The site on this kinase from Pseudomonadota posed a problem of mixed chemistry. Exposed hydrophobic side chains lay among acidic and basic ones, on a surface made of loops, strands and helices. A binder had to cover the greasy patches without leaving nearby polar groups stripped of water and short of partners.

Target sequence: MLIVFSGLPGSGKTTLARQLAAGRSATYLRIDSIEHVLRKARPGDDIGPAGYDVALAIAGGNLSLGIAVVADCVNPVAESRGAWHELASASAVPHLDIEVVCSDRAEHRRRVEQRQPDIAGFTLPDWASVETHAYRPWTSDRLIVDTAVLSVEDALRLIEGRLASLARSAD

Starting minibinder, 68 residues: RLSLSPEFFAQQAEAFGEAEGLSVEEAARRMLAYVERRLEASGDLTPEMRRHFEERRRQIKEFLRRRR

Predicted complex (target, then binder):
């Protein structure tokens, strides 16, 4: 099972992804963590898609062992979204895309402005960068989870319900 | 970004109800309860956030009223 979280910073996606991965004993891959390490190793270098490339390779390895993977990403463009889909297809595993949004603009702004870093030395984006982010509209199917109207518990129940439906269809 | 439209809310309530085995009305009431808890925990809200949660509460209550 490949479970891919997408969404803007401050949407609540990392909270959900971490709790889902922990509850399912899945491999948890966070693009921000990988990119932070890469940027520290090559200061001033443009790393391009390397964070996603590393995450895809590790995910493929875990999926080939029968280990579920939770990927925690922004996924702002069709190319990165497509890469996860291609990995799931090549691995012959079920795939769920989850787009996490916060539809209350004031709450989303507050979350962005009041977050504390959970990656040592990582600079969190400010609201201006989130508001102007080049996040393209989705053109493919996904489960939308709106954290403005769902508690963490209820958002996780929504996600688990969809995963249970996918498991029944695979049977 | 995504708006606070009644249509978007309805889609969330439908998805949540399907996942939980709840009617759309029961799902919406549970989502309303979350919004009301946020309003009750007033120490966390700026005036702007309070206005937005109050508008969300009105939208959910109207959604439920129209489905009577």
């Amino acid at each position: 099972m490949l479970i891919v979280f997408s969404g803007l910073p401050g949407s609540g996606k990392t909270t959900l992804a971490r709790q889902l991965a922990a509850g399912r004993s899945a491999t948890y891959l966070r693009i921000d963590s990988i990119e932070h390490v890469l940027r520290k190793a090559r200061p001033g270098d443009d790393i391009g898609p390397a964070g996603y490339d590393v995450a895809l390779a590790i995910a493929g390895g875990n999926l080939s062992l029968g280990i579920a993977v939770v990927a925690d990403c922004v996924n702002p463009v069709a190319e990165s979204r497509g890469a996860w889909h291609e990995l799931a297809s090549a691995s012959a595993v079920p795939h769920l895309d989850i787009e996490v949004v916060c539809s209350d603009r004031a709450e989303h702004r507050r979350r962005v402005e009041q977050r504390q870093p959970d990656i040592a030395g990582f600079t969190l984006p400010d609201w201006a960068s989130v508001e102007t982010h080049a996040y393209r509209p989705w053109t493919s199917d996904r489960l939308i989870v709106d954290t403005a109207v769902l508690s963490v518990e209820d958002a996780l129940r929504l996600i688990e319900g969809r995963l249970a439906s996918l498991a029944r269809s695979a049977d | 970004r995504l708006s606070l439209s009644p249509e978007f809310f309805a889609q969330q309530a439908e998805a949540f109800g399907e996942a939980e085995g709840l009617s759309v009305e029961e799902a919406a009431r549970r989502m309303l309860a979350y919004v009301e808890r946020r309003l009750e925990a007033s120490g966390d809200l700026t005036p702007e956030m309070r206005r937005h949660f109050e508008e969300r509460r009105r939208q959910i209550k109207e959604f439920l009223r129209r489905r009577r």

All structures and binding outcomes described here came from computation, not from measurement.

The first variant, Phe16→Tyr in the binder's first helix, underperformed the starting design by a wide margin in silico. Phe16 had rested against the target's Leu150 and Asp154, and with tyrosine no reliable binding arrangement emerged. The added hydroxyl may have been hard to accommodate there. The swap was dropped.

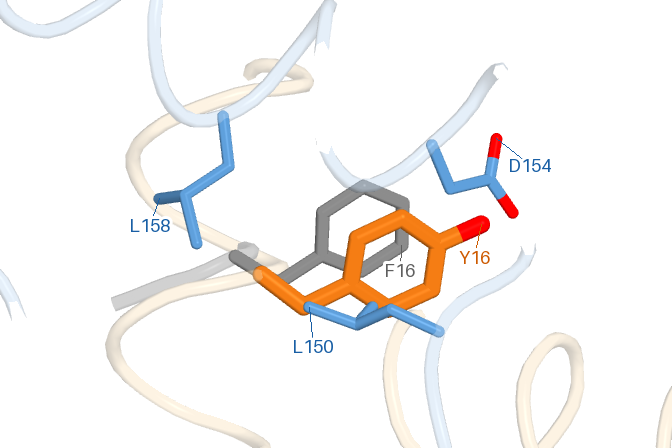
Phe16→Tyr overlaid on the earlier pose near target Leu150, Asp154 and Leu158, with the old side chain gray, the new one orange and target residues blue. The close-ups each come from a single predicted structure, whose polar contacts are dashed; the text counts only contacts that most of the models share.

Ala15→Val, one position earlier, ranked far lower than the start. The alanine had only grazed the target's Leu158, and the valine variant could not be placed with confidence. A β-branched side chain suits a helix poorly and may also have crowded the site.

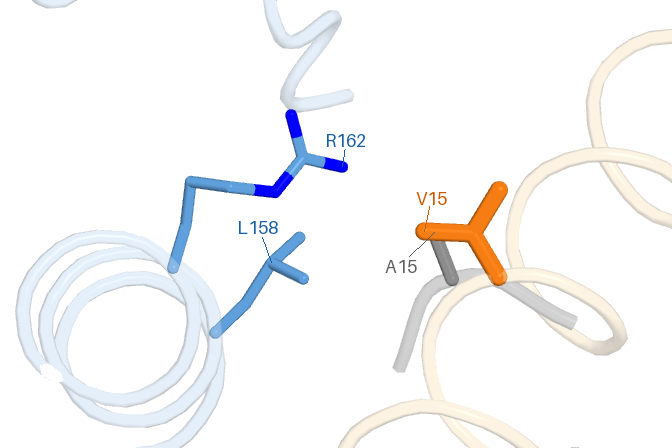
Ala15→Val overlaid on the earlier pose near target Leu158 and Arg162.

With Glu20→Tyr, the design also underperformed badly. Glu20, late in the first helix, had lain against the target's Arg157. Tyrosine can stack on arginine, but no dependable complex was predicted, perhaps because the rigid ring fitted less well than a flexible chain.

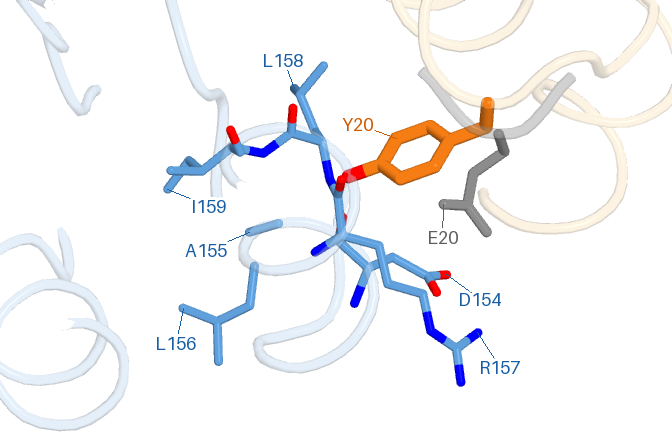
Glu20→Tyr overlaid on the earlier pose beside the target stretch from Asp154 to Ile159.

Leu2→Tyr, in the binder's N-terminal loop, strongly outperformed the start in silico. Leucine had touched only the target's Val101. Tyrosine kept that contact, reached Tyr135 and hydrogen-bonded to Glu99, while binder Val35 came to rest on target Val149. A ring with a polar tip plausibly suited this partly greasy, partly charged patch. This variant became the best design so far.

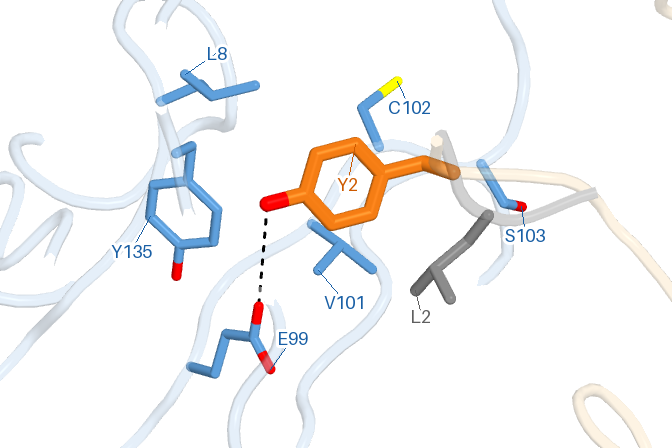
Leu2→Tyr with target Glu99, Val101, Ser103 and Tyr135.

Ala15→Gly ranked far below that design. The faint contact with target Leu158 gave way to an uncertain pose. Since glycine and valine both favor helices less than alanine does, the two results may reflect the stability of the first helix more than the contact itself.

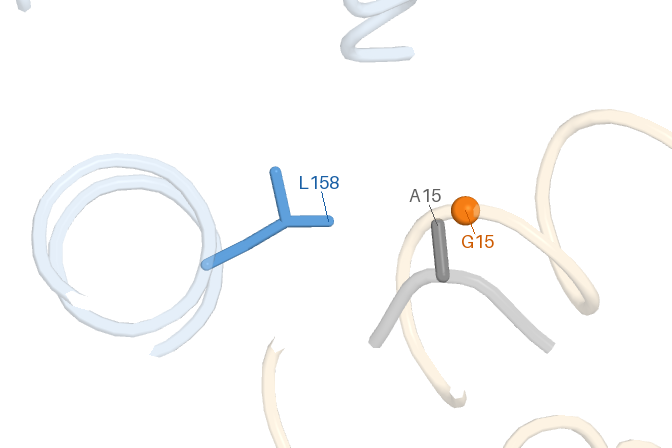
Ala15→Gly near target Leu158.

Ser23→Thr left the ranking essentially unchanged. Neither residue made lasting contact with the target from this binder loop, so the extra methyl group had little to act on. Serine stayed.

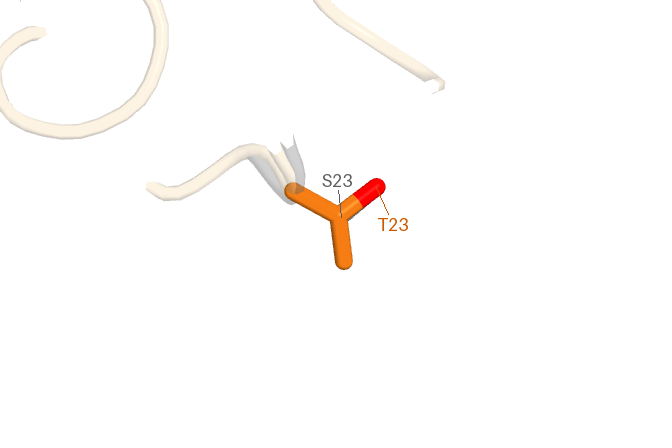
Ser23→Thr, with no target residue close enough to be drawn.

The Phe9→Glu variant underperformed severely in silico. Phe9, in the first helix, had covered the target's Val149, and glutamate yielded no trustworthy pose. Putting a charge in place of a hydrophobic ring probably both removed packing and added the cost of shedding water.

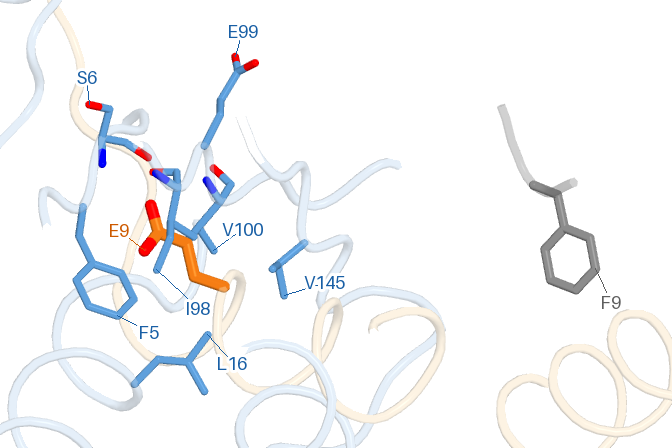
Phe9→Glu overlaid on the earlier pose, with target residues including Ile98, Glu99, Val100 and Val145.

Glu20→Gln ranked about level with the best design so far. There, glutamate both leaned on target Arg157 and formed a salt bridge with it. Glutamine kept the packing and hydrogen-bonded to the arginine's backbone instead. Set beside the tyrosine result, this suggested that a slender polar chain mattered more than the charge. Glutamate was retained.

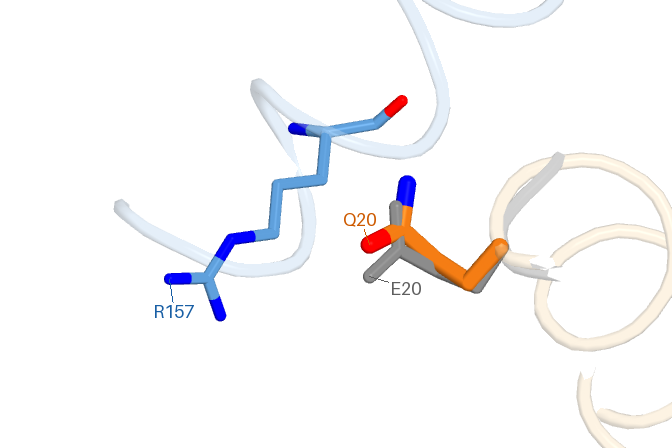
Glu20→Gln beside target Arg157.

His52→Gln, in the third helix, ranked far higher. Histidine had simply rested on the target's Ala106. Glutamine lay against Asp104 as well and hydrogen-bonded to the backbone of Arg105 and Ala106. Its flexible amide seemed well matched to the start of that target helix, where backbone groups tend to lack partners.

The binder's N-terminal end also shifted. Tyr2 left target Glu99 and Val101 for Ser103, Asp104 and Arg105, and binder Phe8 lost touch with Val101, so the gain may not have been purely local. The design carrying Tyr2 and Gln52 became the best so far.

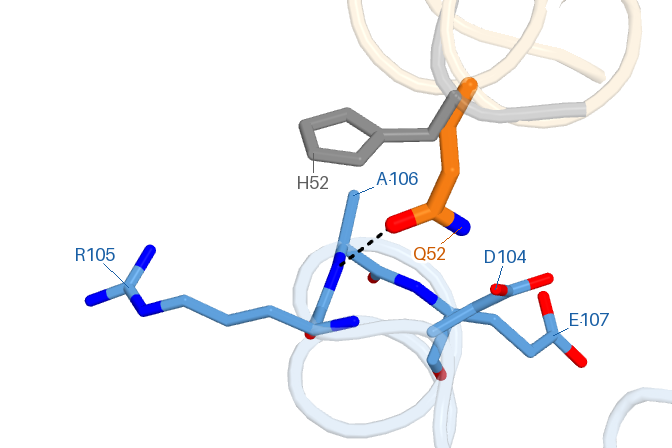
His52→Gln with target Asp104, Arg105, Ala106 and Glu107.

The reversal Tyr2→Leu plainly underperformed that design. In its new setting, tyrosine had lain along target Ser103, Asp104, Arg105 and His108 and hydrogen-bonded to the histidine. Leucine reached only Val101 and Ser103. Also lost were a backbone hydrogen bond between binder Ser3 and target Ser103, and a salt bridge from binder Arg38 to target Asp104. Tyrosine therefore appeared to help seat its neighbors.

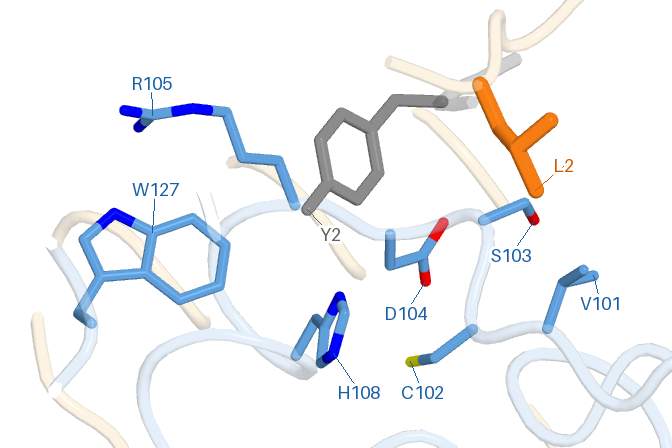
Tyr2→Leu with target Val101, Ser103, Asp104, Arg105 and His108.

Shortening a first-helix side chain with Gln12→Asn sent the design much lower in the ranking. Glutamine had hydrogen-bonded to the backbone of target Ile144 and Asp146 while lying against Val145 and Asp146. Asparagine kept the bonds but not the packing. Binder Ala15 and Phe16 took over from Ala19 at target Leu158, and the Ser3 backbone bond disappeared. The helix may have shifted to let the shorter amide reach the strand.

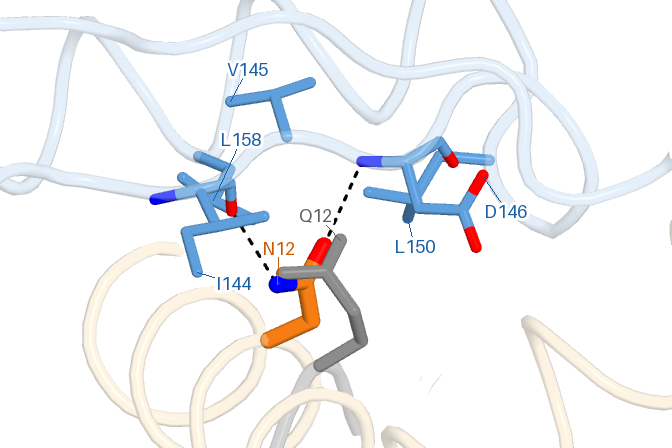
Gln12→Asn with target Ile144, Val145 and Asp146.

Ala19→Asp underperformed heavily in silico. Alanine's methyl group had sat on the target's Leu158, and with aspartate no convincing complex formed. A carboxylate would be poorly solvated against leucine, and aspartate is also a weak helix former.

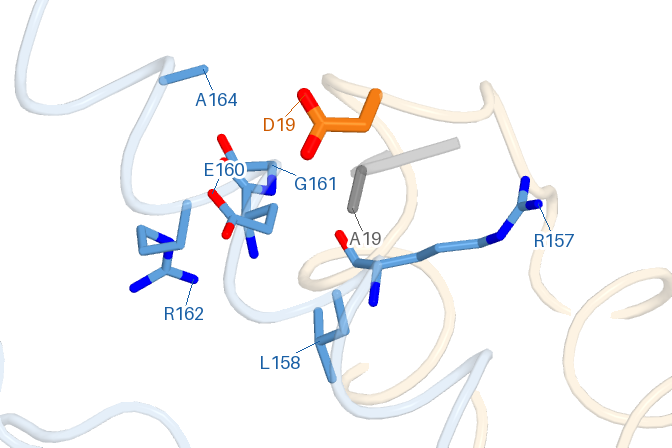
Ala19→Asp overlaid on the earlier pose near target Arg157, Leu158, Gly161 and Arg162.

A much lower rank also followed Gln12→Val, which left the binder without a well-defined pose. Valine could neither span the same distance nor bond to the backbone of target Ile144 and Asp146. Taken with asparagine, it implied that the position needed glutamine's length and probably its amide too.

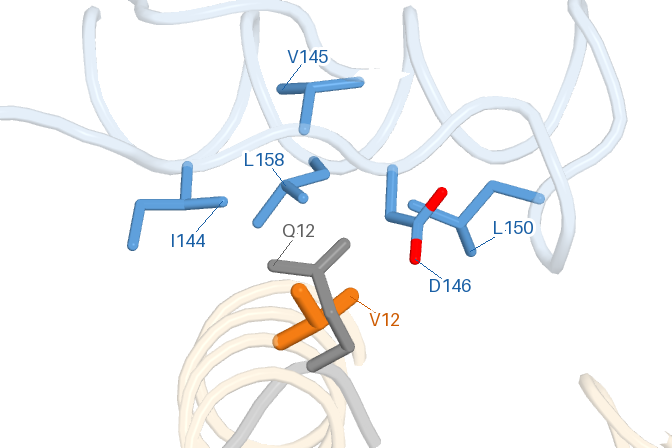
Gln12→Val with target Ile144, Val145 and Asp146.

Met49→Asp, in the third helix, ranked far lower. Methionine had stretched across target Ala106, Glu107 and Arg110, whereas aspartate touched only Ala106 and formed no salt bridge with the arginine. Binder Glu48 lost target Ala106, Gln52 lost Asp104, and the Ser3 backbone bond broke. New contacts, including binder Tyr2 on target Trp127, did not compensate. Methionine's long nonpolar chain had probably covered the hydrocarbon stems of the charged residues in a way a short acid could not.

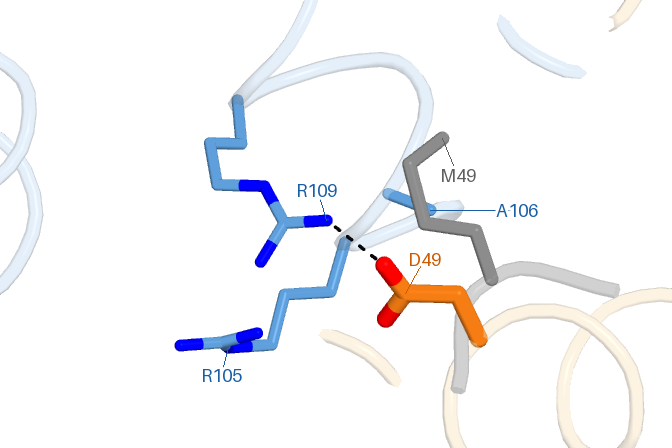
Met49→Asp, with the old binder overlaid on the new pose, near target Arg105, Ala106 and Arg109.

Tyr2→Phe, which removed only a hydroxyl, greatly underperformed the best design so far. Like leucine, phenylalanine settled on target Val101 and Ser103, without the hydrogen bond to His108 or the Ser3 backbone bond. Binder Arg38 gained a contact with target Ala148, to no net benefit. The hydroxyl thus appeared central to tyrosine's advantage, although the contacts did not explain why phenylalanine lost more than leucine.

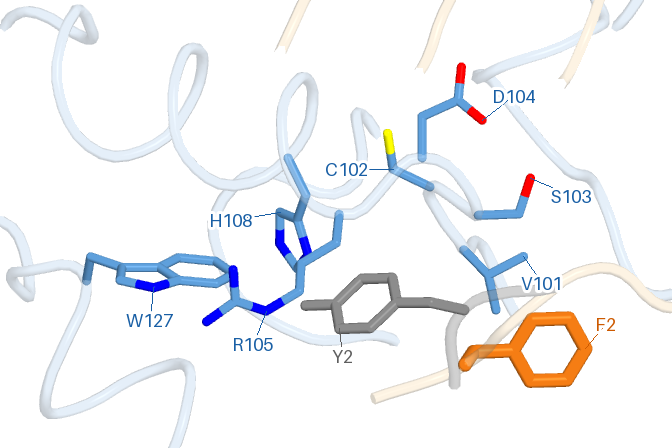
Tyr2→Phe with target Val101, Ser103, Asp104, Arg105 and His108.

For Phe16→Leu, the ranking fell steeply. Leucine still touched target Asp154 but no longer reached Leu150. Binder Glu20 came close to the like-charged Asp154, Ala15 replaced Ala19 on target Leu158, and binder Tyr2 and Ser3 lost contacts. With tyrosine also disfavored, this position seemed to require a full-sized ring with no polar tip.

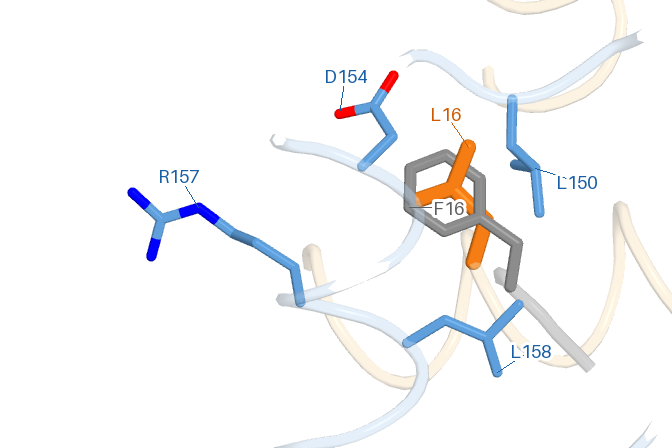
Phe16→Leu with target Leu150, Asp154, Arg157 and Leu158.

Ala19→Pro ranked far lower in silico. Where alanine had met the target's Leu158, proline gave no reliable model of the complex. It lacks the backbone NH needed for helical hydrogen bonding and probably distorted the first helix, so the swap was not kept.

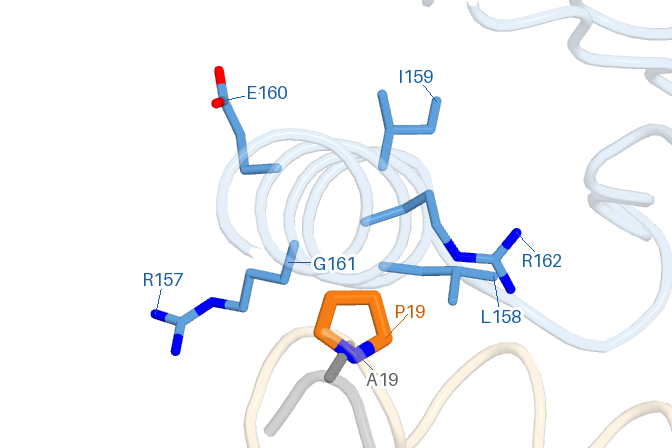
Ala19→Pro overlaid on the earlier pose beside the target stretch from Arg157 to Arg162.

The best design overall was the one carrying Leu2→Tyr and His52→Gln. It ranked far higher than the start, and its interface was predicted with confidence.

Final sequence: RYSLSPEFFAQQAEAFGEAEGLSVEEAARRMLAYVERRLEASGDLTPEMRRQFEERRRQIKEFLRRRR

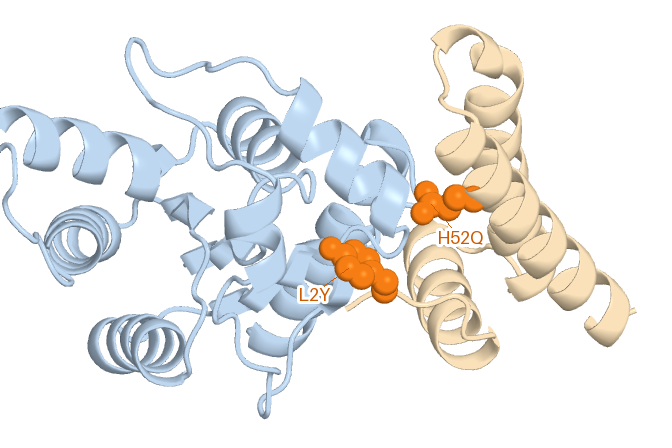
The final complex, with the target pale blue, the binder pale orange and the side chains that differ from the start as orange spheres.

The predictions favored a binder that offered polar partners to the target stretch from Ser103 to His108. That meant tyrosine at binder position 2, with its hydroxyl available to His108, glutamine at 52 to meet the backbone, and a long nonpolar methionine at 49.

Along the first helix, they favored phenylalanine at 9 and 16 over target Val149 and Leu150, glutamine at 12 to reach the strand, and small, helix-friendly alanines at 15 and 19 near Leu158. Position 20 accepted glutamate or glutamine, and position 23 serine or threonine. In the second helix, binder Met31, Tyr34 and Val35 also covered target Val149, while Arg30 and Arg38 paired with target acids, though none of these was varied.

The changes to avoid, by these predictions, were acids at binder positions 9, 19 and 49, shorter side chains at 12 and 16, tyrosine at 16 or 20, loss of the hydroxyl at 2, and residues that weaken the first helix.